User: The target is a polymer-forming cytoskeletal protein from Gemmatimonadota.

Target sequence: MAIFSNTPREPEANQMRRRTDHTSLSIIAKDLTVTGDLETEGVVKIEGKVKGVIRAKTQALIAPGALVQGDVHTAEAVVGGRVEGNIHATDRVEVQATAEVQGDVFTRRVVVLEGGSVNGSIKMESARDPKAVPKPEPKPVPELGPKG

Starting nanobody, numbered sequentially: EVQLVESGGGLVQPGGSLRLSCAASGVTSSNNLMGWFRQAPGKGREFVATHLRLGDDGRTNYADSVKGRFTISRDNAGNSVYLQMNSLRAEDTAVYYCLFISLSGRDNPDWPNYWGQGTQVTVSS

The predicted pose of the binder on its target:
Amino acid sequence: MAIFSNTPREPEANQMRRRTDHTSLSIIAKDLTVTGDLETEGVVKIEGKVKGVIRAKTQALIAPGALVQGDVHTAEAVVGGRVEGNIHATDRVEVQATAEVQGDVFTRRVVVLEGGSVNGSIKMESARDPKAVPKPEPKPVPELGPKG
Amino acid sequence: EVQLVESGGGLVQPGGSLRLSCAASGVTSSNNLMGWFRQAPGKGREFVATHLRLGDDGRTNYADSVKGRFTISRDNAGNSVYLQMNSLRAEDTAVYYCLFISLSGRDNPDWPNYWGQGTQVTVSS
């Protein structure tokens, strides 16, 4: 059985480029500690440690093993690591199985996957929208989501 | 691993339209972020649009400079993302890069990032 991919030569378009085609998004690498505030109009991904406030206009992605000591402001947060502070996400927060949040969560929608933890209050109804933000299911049907 | 195949770039006149496509293969997580970033000549890379998929829920976000002109979408059956670009301007000239971030599964301790090769969009008379 021959295990012969294309060529041992320099790959053309696809294989090798993924390693060098990093990171036009803001990434705080695993062995990096930042003391200070982060601000981006787009996406931030935290793999390391941040001591300060994170403001990501679209998404804040807090990877497993990451530590954020400070508040997070974003539209959507996906948490796989540890946050010691409050999360303000205008649209959605997902707390994955590996995540620990020590602080309050303010959002329209929240999902906590089995194994994830939030030690604080979850406030899902914003002052702008009196309807509760139920689980991430449609709201046009009456009371499909439980009022939170 | 995840591999990305991009297409749809080209030369177009101001006011024209293009549709970019990015197909991801090797995807092992239903939770992922896909999107587009661009790098104009002499400038840094900038965010264009994202589509965040978490379970059955999908959400889009756009840079202010492209709202109302660009639309990001997904193929529900697969892991393809599209960028419909209307009312193109000279300032949209850039190399457009597809981004894929795996957000769960076996990407511990990191959610790995994958980038496409980039596709050139040129808006010129």

Reply: The structures and binding changes here are all computed predictions, not measurements.

User: What does Ile101Leu do in the binder's CDR3?

Reply: Ile101 rests against target Leu25 and Leu61. With leucine, the design ranks far worse. The new side chain keeps Leu61 but trades Leu25 for target Lys45, while binder Leu33 and Leu103 lose packing contacts. Isoleucine's branch near the backbone probably gives a fit that leucine cannot copy.

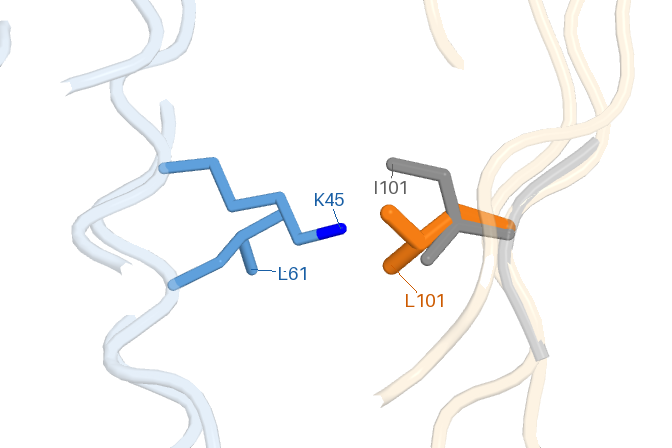
Ile101Leu beside target Lys45 and Leu61, with the old side chain gray, the new one orange and target residues blue. Only one of the repeated predictions is pictured each time, with dashes for its possible hydrogen bonds; only those that persist from model to model count as bonds in the text.

User: What about Leu33Arg with Leu52Ile?

Reply: Leu33 in CDR1 touches target Gln59, and Leu52 in CDR2 lies against target Glu76 and Val78. The pair is predicted to be strongly deleterious. No reliable pose emerges, so a poorly accommodated arginine is only one possible cause.

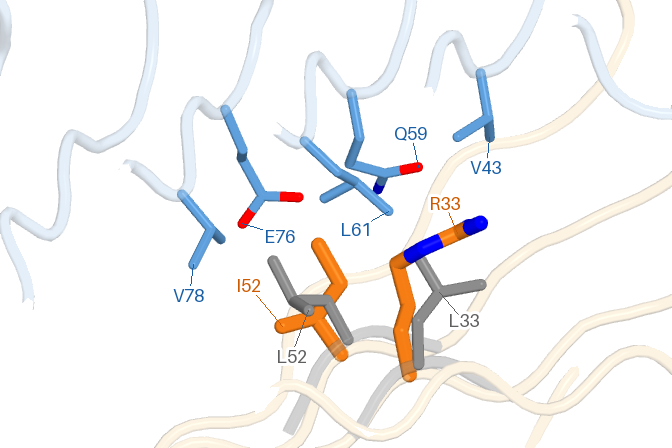
Leu33Arg and Leu52Ile laid onto the earlier pose, near target Gln59, Glu76 and Val78.

User: And Leu99Arg with Pro112Phe, both in CDR3?

Reply: Leu99 contacts target Leu25, while Pro112 grazes target Lys45. Predicted affinity decreases sharply. The binder cannot be placed with confidence; burying a charge or replacing a loop-shaping proline could each be responsible.

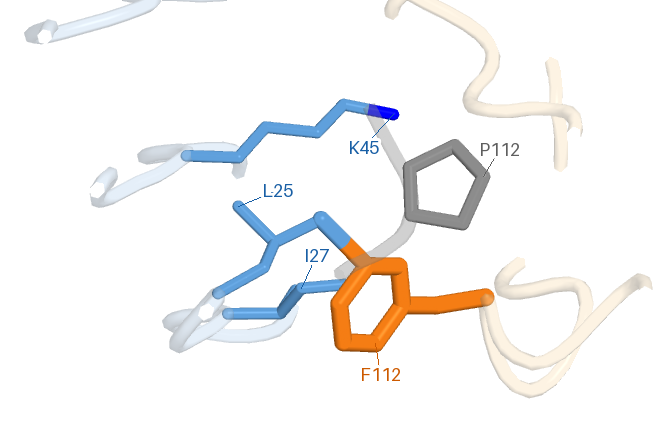
Pro112Phe near target Leu25, Ile27 and Lys45.

User: How do Arg53Leu and Arg106Gly fare?

Reply: Neither arginine, in CDR2 and CDR3 respectively, has a lasting target contact. This variant ranks better and becomes the template, the design that further steps build on. The replacements make no steady contacts either, but binder Leu52 and Asp57 gain backbone hydrogen bonds with target Arg92. Shedding positive charge near that arginine may help CDR2 settle, though neither substitution is tested alone.

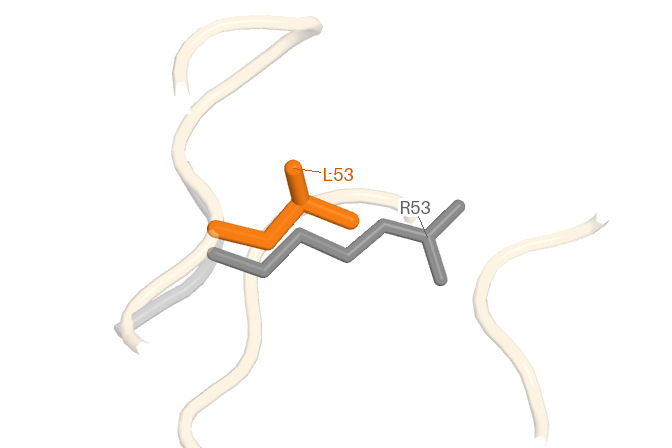
Arg53Leu, with no target residue close enough to draw.

User: What happens with Asn31Val and Leu52His?

Reply: Asn31 in CDR1 hydrogen-bonds to target Glu94. Leu52 touches target Glu76 and bonds through its backbone to Arg92. The step is predicted to be very harmful. His52 gains a hydrogen bond to Glu76, but Val31 only brushes Glu94, the pose shifts, and hydrogen bonds to target Gln59 and Arg92 disappear. One new polar contact apparently cannot offset the disturbance.

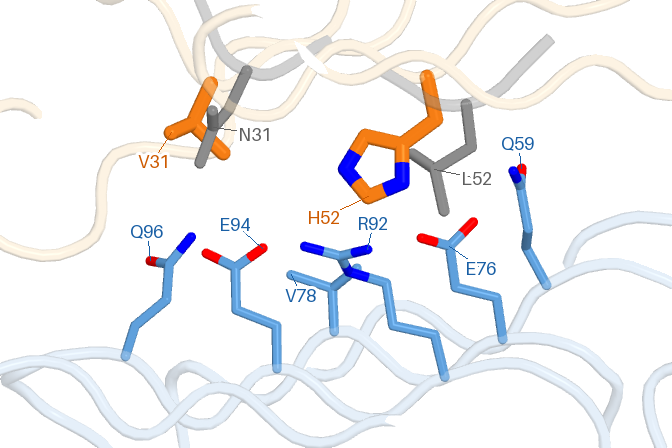
Leu52His and Asn31Val among target Gln59, Glu76, Arg92 and Glu94.

User: What about Leu103Ala?

Reply: Leu103 in CDR3 leans on target Leu61. The alanine variant ranks worse. Ala103 and binder Gly105 make backbone hydrogen bonds to target Gln96, but the Leu61 contact is gone. A methyl group is probably too short to cover this hydrophobic surface.

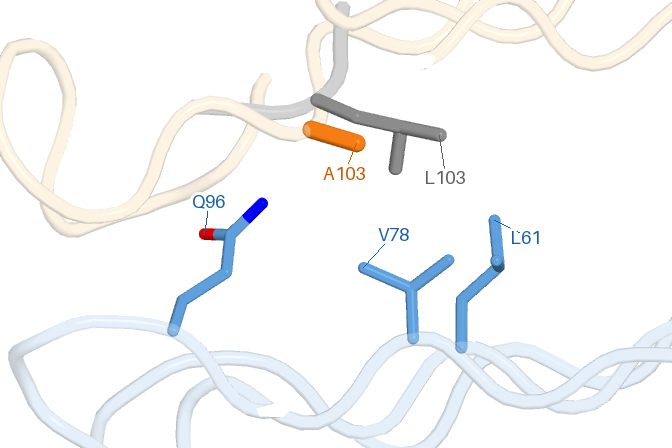
Leu103Ala near target Leu61, Val78 and Gln96.

User: And Asn113Asp?

Reply: Asn113 in CDR3 hydrogen-bonds to target Lys45. Predicted affinity increases, so Asp113 joins the template. With almost the same shape, aspartate turns that bond into a salt bridge, which seems to outweigh repulsion from nearby target Glu47.

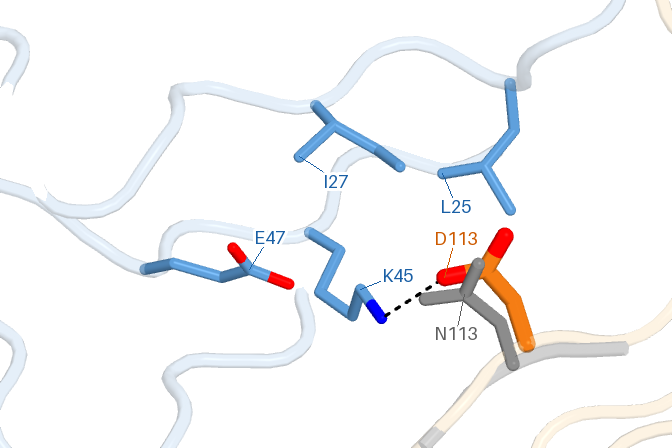
Asn113Asp beside target Lys45 and Glu47.

User: How about Leu53Asp with Leu103Phe?

Reply: Leu53 just reaches target Arg92. Leu103 contacts target Leu61 and makes a backbone hydrogen bond to Gln96. Together the substitutions are predicted to be deleterious. Phe103 covers Leu61 and target Val78 but loses the Gln96 bond, and Asp53 finds no stable partner. Binder Asp57 releases Arg92, while binder Asp56 pairs with target Arg92 and Arg109. Either the rearranged CDR2 or the bulkier ring could be the cost.

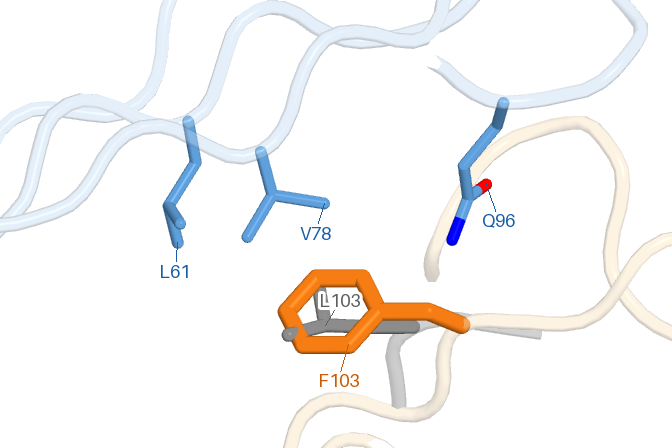
Leu103Phe against target Leu61, Val78 and Gln96.

User: What do Asn31Ser and Ser104Pro do?

Reply: In this template, Asn31 only skims target Glu94 and Gln96, and Ser104 in CDR3 skims Gln96. The pair ranks better, and both are kept. Neither new residue holds a contact, and binder Leu99 and Leu103 lose interactions, so the contacts do not explain the gain. Proline may stiffen the loop in a useful shape.

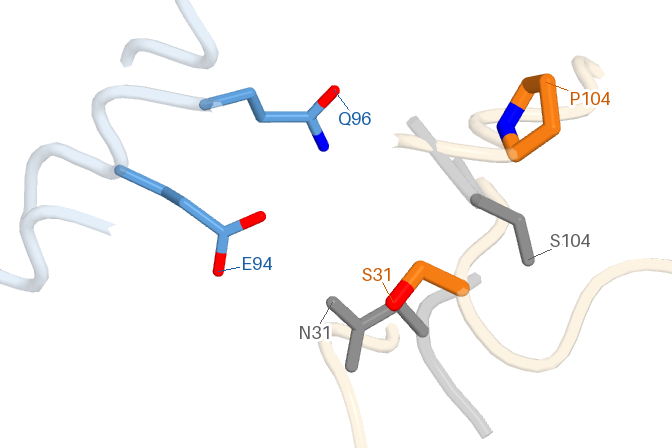
Asn31Ser and Ser104Pro near target Glu94 and Gln96.

User: And Leu54Ile together with Ile101Leu?

Reply: Leu54 in CDR2 spans target Val78, Arg92 and Glu94, and Ile101 sits on target Leu61. Predicted affinity decreases steeply. Ile54 retains only Arg92, and Leu101 again touches target Lys45 and Leu61. Since Ile101Leu is very harmful alone in the earlier prediction, the share due to Ile54's shorter reach is uncertain.

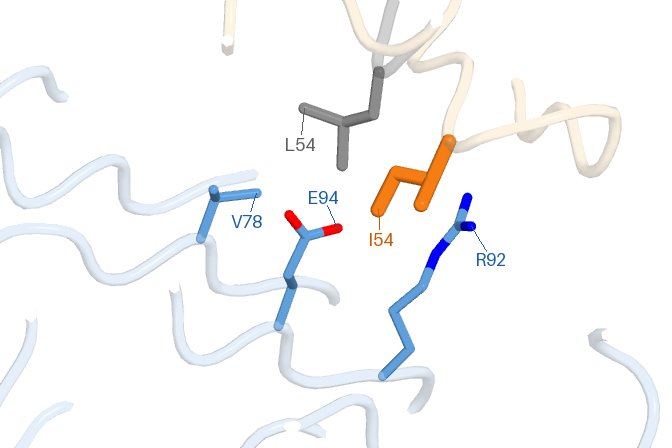
Leu54Ile beside target Val78, Arg92 and Glu94.

User: What about Thr50Trp with Asp110Gln?

Reply: Thr50 in CDR2 hydrogen-bonds to target Gln59, and Asp110 in CDR3 forms a salt bridge with target Lys30. This design ranks far worse and yields no dependable pose. Tryptophan may be too large for threonine's space, although the charge at 110 is removed at the same time.

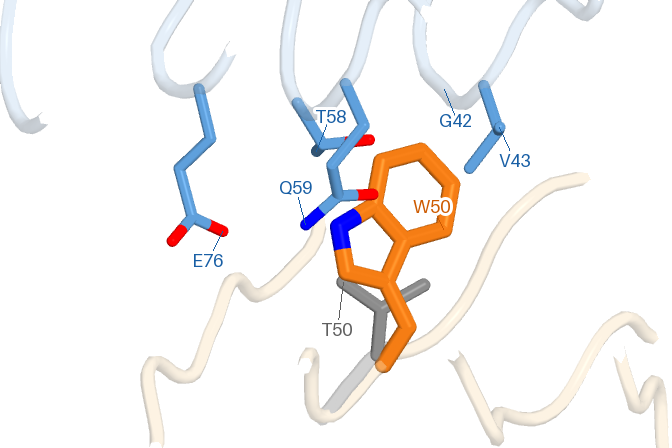
Thr50Trp laid onto the earlier pose, near target Val43, Thr58 and Gln59.

User: How does the combination of Arg59Asn, Ile101Tyr and Trp111Glu fare?

Reply: Arg59 in CDR2 lies against target Arg92, close to the equally positive Arg109. Ile101 touches target Leu61. Trp111 in CDR3 covers target Leu61 through Pro64 and Val78 through Gly80, with a backbone hydrogen bond to Lys45. The combination is predicted to be severely deleterious, and its placement is uncertain. Putting a charge on that broad, largely nonpolar patch is a plausible cause, but the three effects cannot be separated.

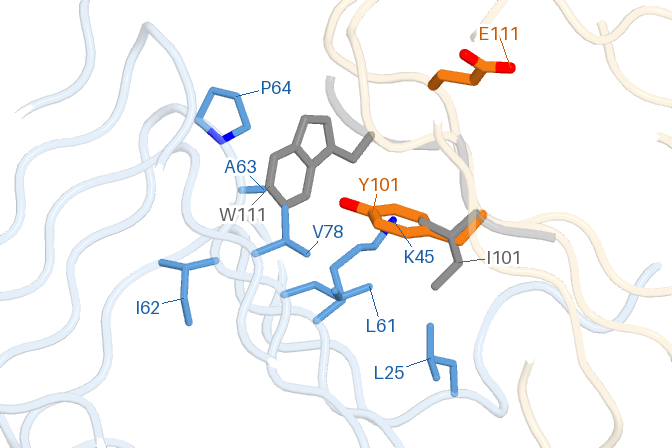
Trp111Glu and Ile101Tyr laid onto the earlier pose, near target Leu25, Leu61, Pro64 and Val78.

User: And Thr50Asp with Asp110His?

Reply: The template's Thr50 bonds to target Gln59, and its Asp110 pairs with target Lys30. This step is predicted to be neutral, and the template stands. Asp50 preserves the hydrogen bond, His110 has no regular partner, and binder Arg59 gains a salt bridge with target Asp91. The Lys30 bridge thus looks dispensable, unless a gain masks its loss. That also points toward tryptophan's bulk as the problem in the Thr50Trp pair.

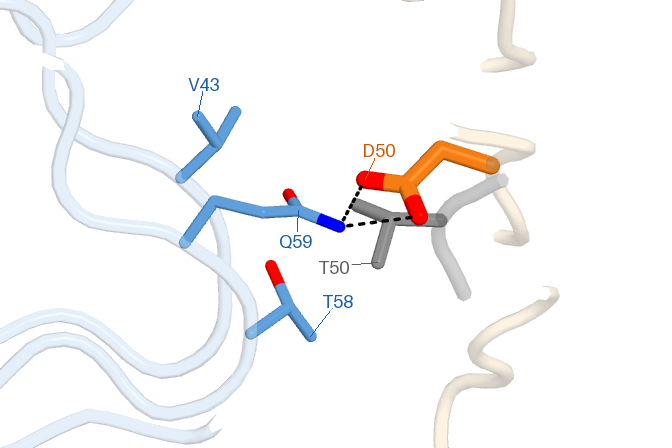
Thr50Asp beside target Val43, Thr58 and Gln59.

User: What happens with Leu52Glu and Pro109Glu?

Reply: Leu52 packs against target Glu76 and has its backbone bond to Arg92, while Pro109 in CDR3 grazes target Pro64. The variant ranks much worse. Glu109 still only grazes Pro64, but Glu52 puts a negative charge beside Glu76 and loses leucine's contacts. Repulsion there is a likely contributor, though losing the proline may also matter.

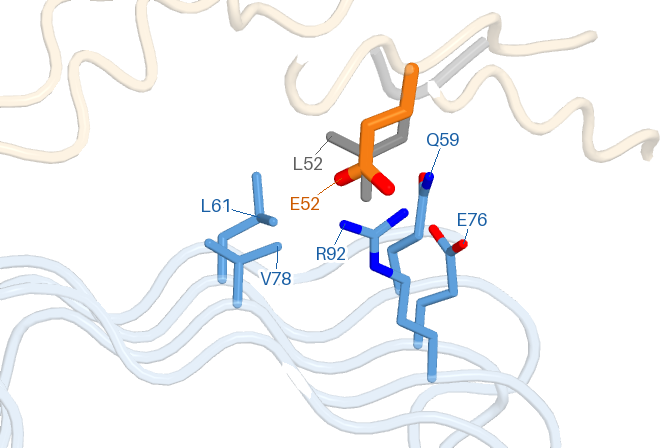
Leu52Glu near target Glu76, Val78 and Arg92.

User: What about Asp56Thr, Gly106Asp and Asn108Ser?

Reply: Asp56 in CDR2 has no consistent contact. In CDR3, Gly106 lightly touches target Ala97 and Thr98, and Asn108 brushes target Pro64. The trio is predicted to be beneficial and enters the template. The new residues remain peripheral, but binder Leu52 gains packing on target Val78, Leu99 regains target Leu25, and Gly105 makes a backbone bond to target Gln96. The benefit may come indirectly from better-seated loops, with no single substitution identifiable as its source.

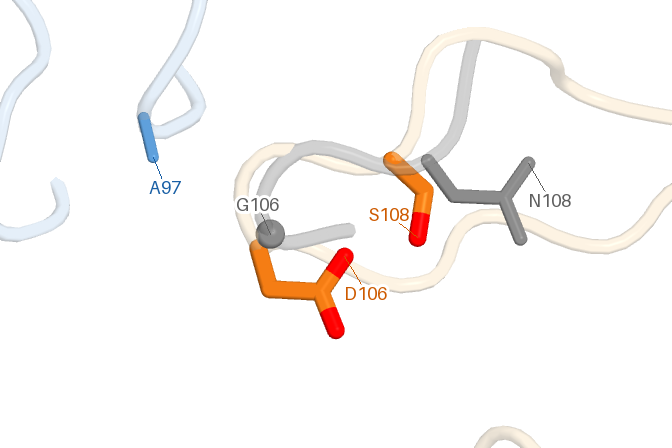
Gly106Asp and Asn108Ser near target Ala97.

User: And Trp111Tyr?

Reply: Trp111 lies across target Leu61 through Pro64 and Val78 through Gly80, its backbone bonded to Lys45. Tyrosine is predicted to be harmless, ranking about the same, so the template keeps tryptophan. Tyr111 retains most of that packing and adds hydrogen bonds to target Gln96 and the Gly80 backbone. These may compensate for the smaller ring.

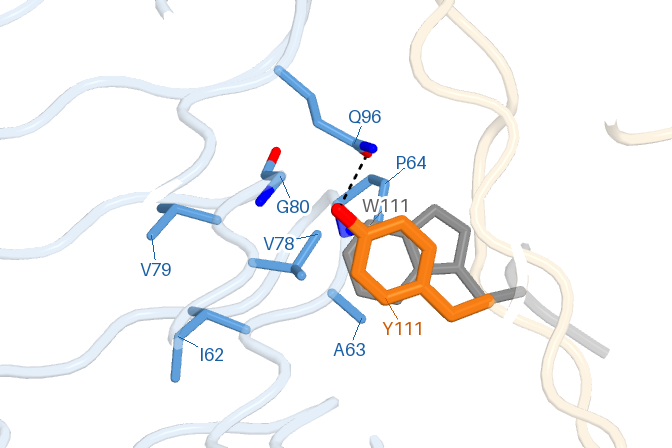
Trp111Tyr among target Ile62, Pro64, Val78, Gly80 and Gln96.

User: How do Leu99Ser and Asp106Tyr fare?

Reply: Leu99 rests on target Leu25, and Asp106 is in slight contact with target Ala97 and Thr98. Predicted affinity decreases. Ser99 loses Leu25, Tyr106 stays marginal, and binder Leu52 slips off target Val78. Lost hydrophobic packing is a reasonable explanation, though the tyrosine may contribute.

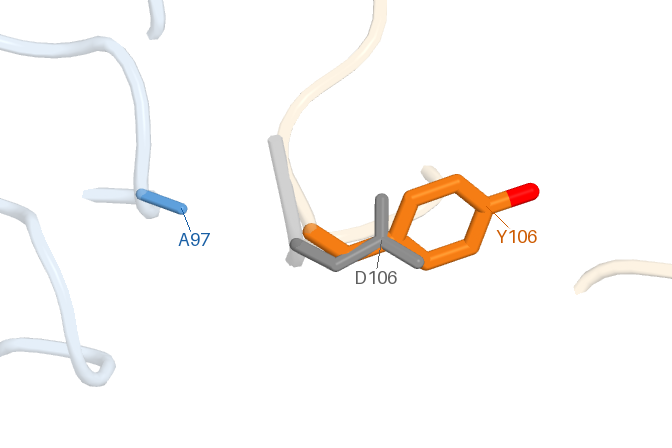
Asp106Tyr near target Ala97.

User: Which design is best overall?

Reply: It is the template carrying Asn31Ser, Arg53Leu, Asp56Thr, Ser104Pro, Arg106Asp (by way of glycine), Asn108Ser and Asn113Asp. It ranks far better than the starting nanobody, and its predicted interface is confident.

Its sequence: EVQLVESGGGLVQPGGSLRLSCAASGVTSSSNLMGWFRQAPGKGREFVATHLLLGTDGRTNYADSVKGRFTISRDNAGNSVYLQMNSLRAEDTAVYYCLFISLPGDDSPDWPDYWGQGTQVTVSS

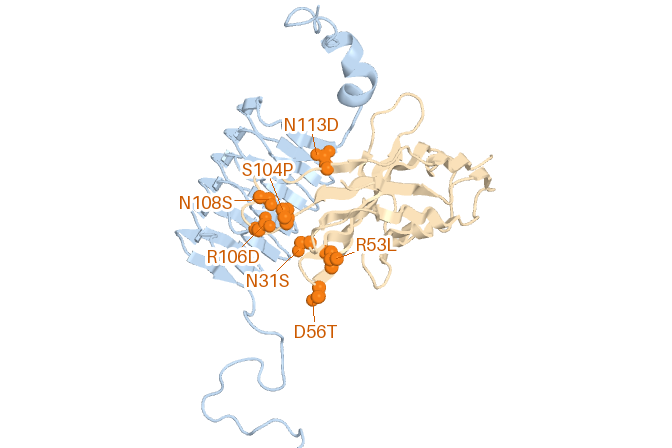
The final complex, with the target pale blue, the binder pale orange and the side chains that differ from the start as orange spheres.

User: What does this target want from a binder?

Reply: The predictions favor closely fitted hydrophobic side chains over target Leu25, Leu61 and Val78. On the binder, that means isoleucine at 101, leucine at 103, and tryptophan or tyrosine at 111. Leucines at 33, 52, 54 and 99 also look worth keeping, though they change only alongside other substitutions. Framework Phe37, Phe47 and Trp115 add packing that no step tests.

Around this core, the predictions favor aspartate at binder 113 for target Lys45 and a small hydrogen-bonding residue at 50 for target Gln59. Binder Asp57 pairs with target Arg92 and Arg109 in the best design, while the bridge from binder 110 to target Lys30 appears less important. The other gains come from grouped changes at the margins, including removal of the arginines at 53 and 106.

The clearest things to avoid are leucine at 101 and alanine at 103. Evidence from combined substitutions also argues against a bulky residue at 50, a negative charge facing target Glu76, and charged or small polar replacements in the hydrophobic core.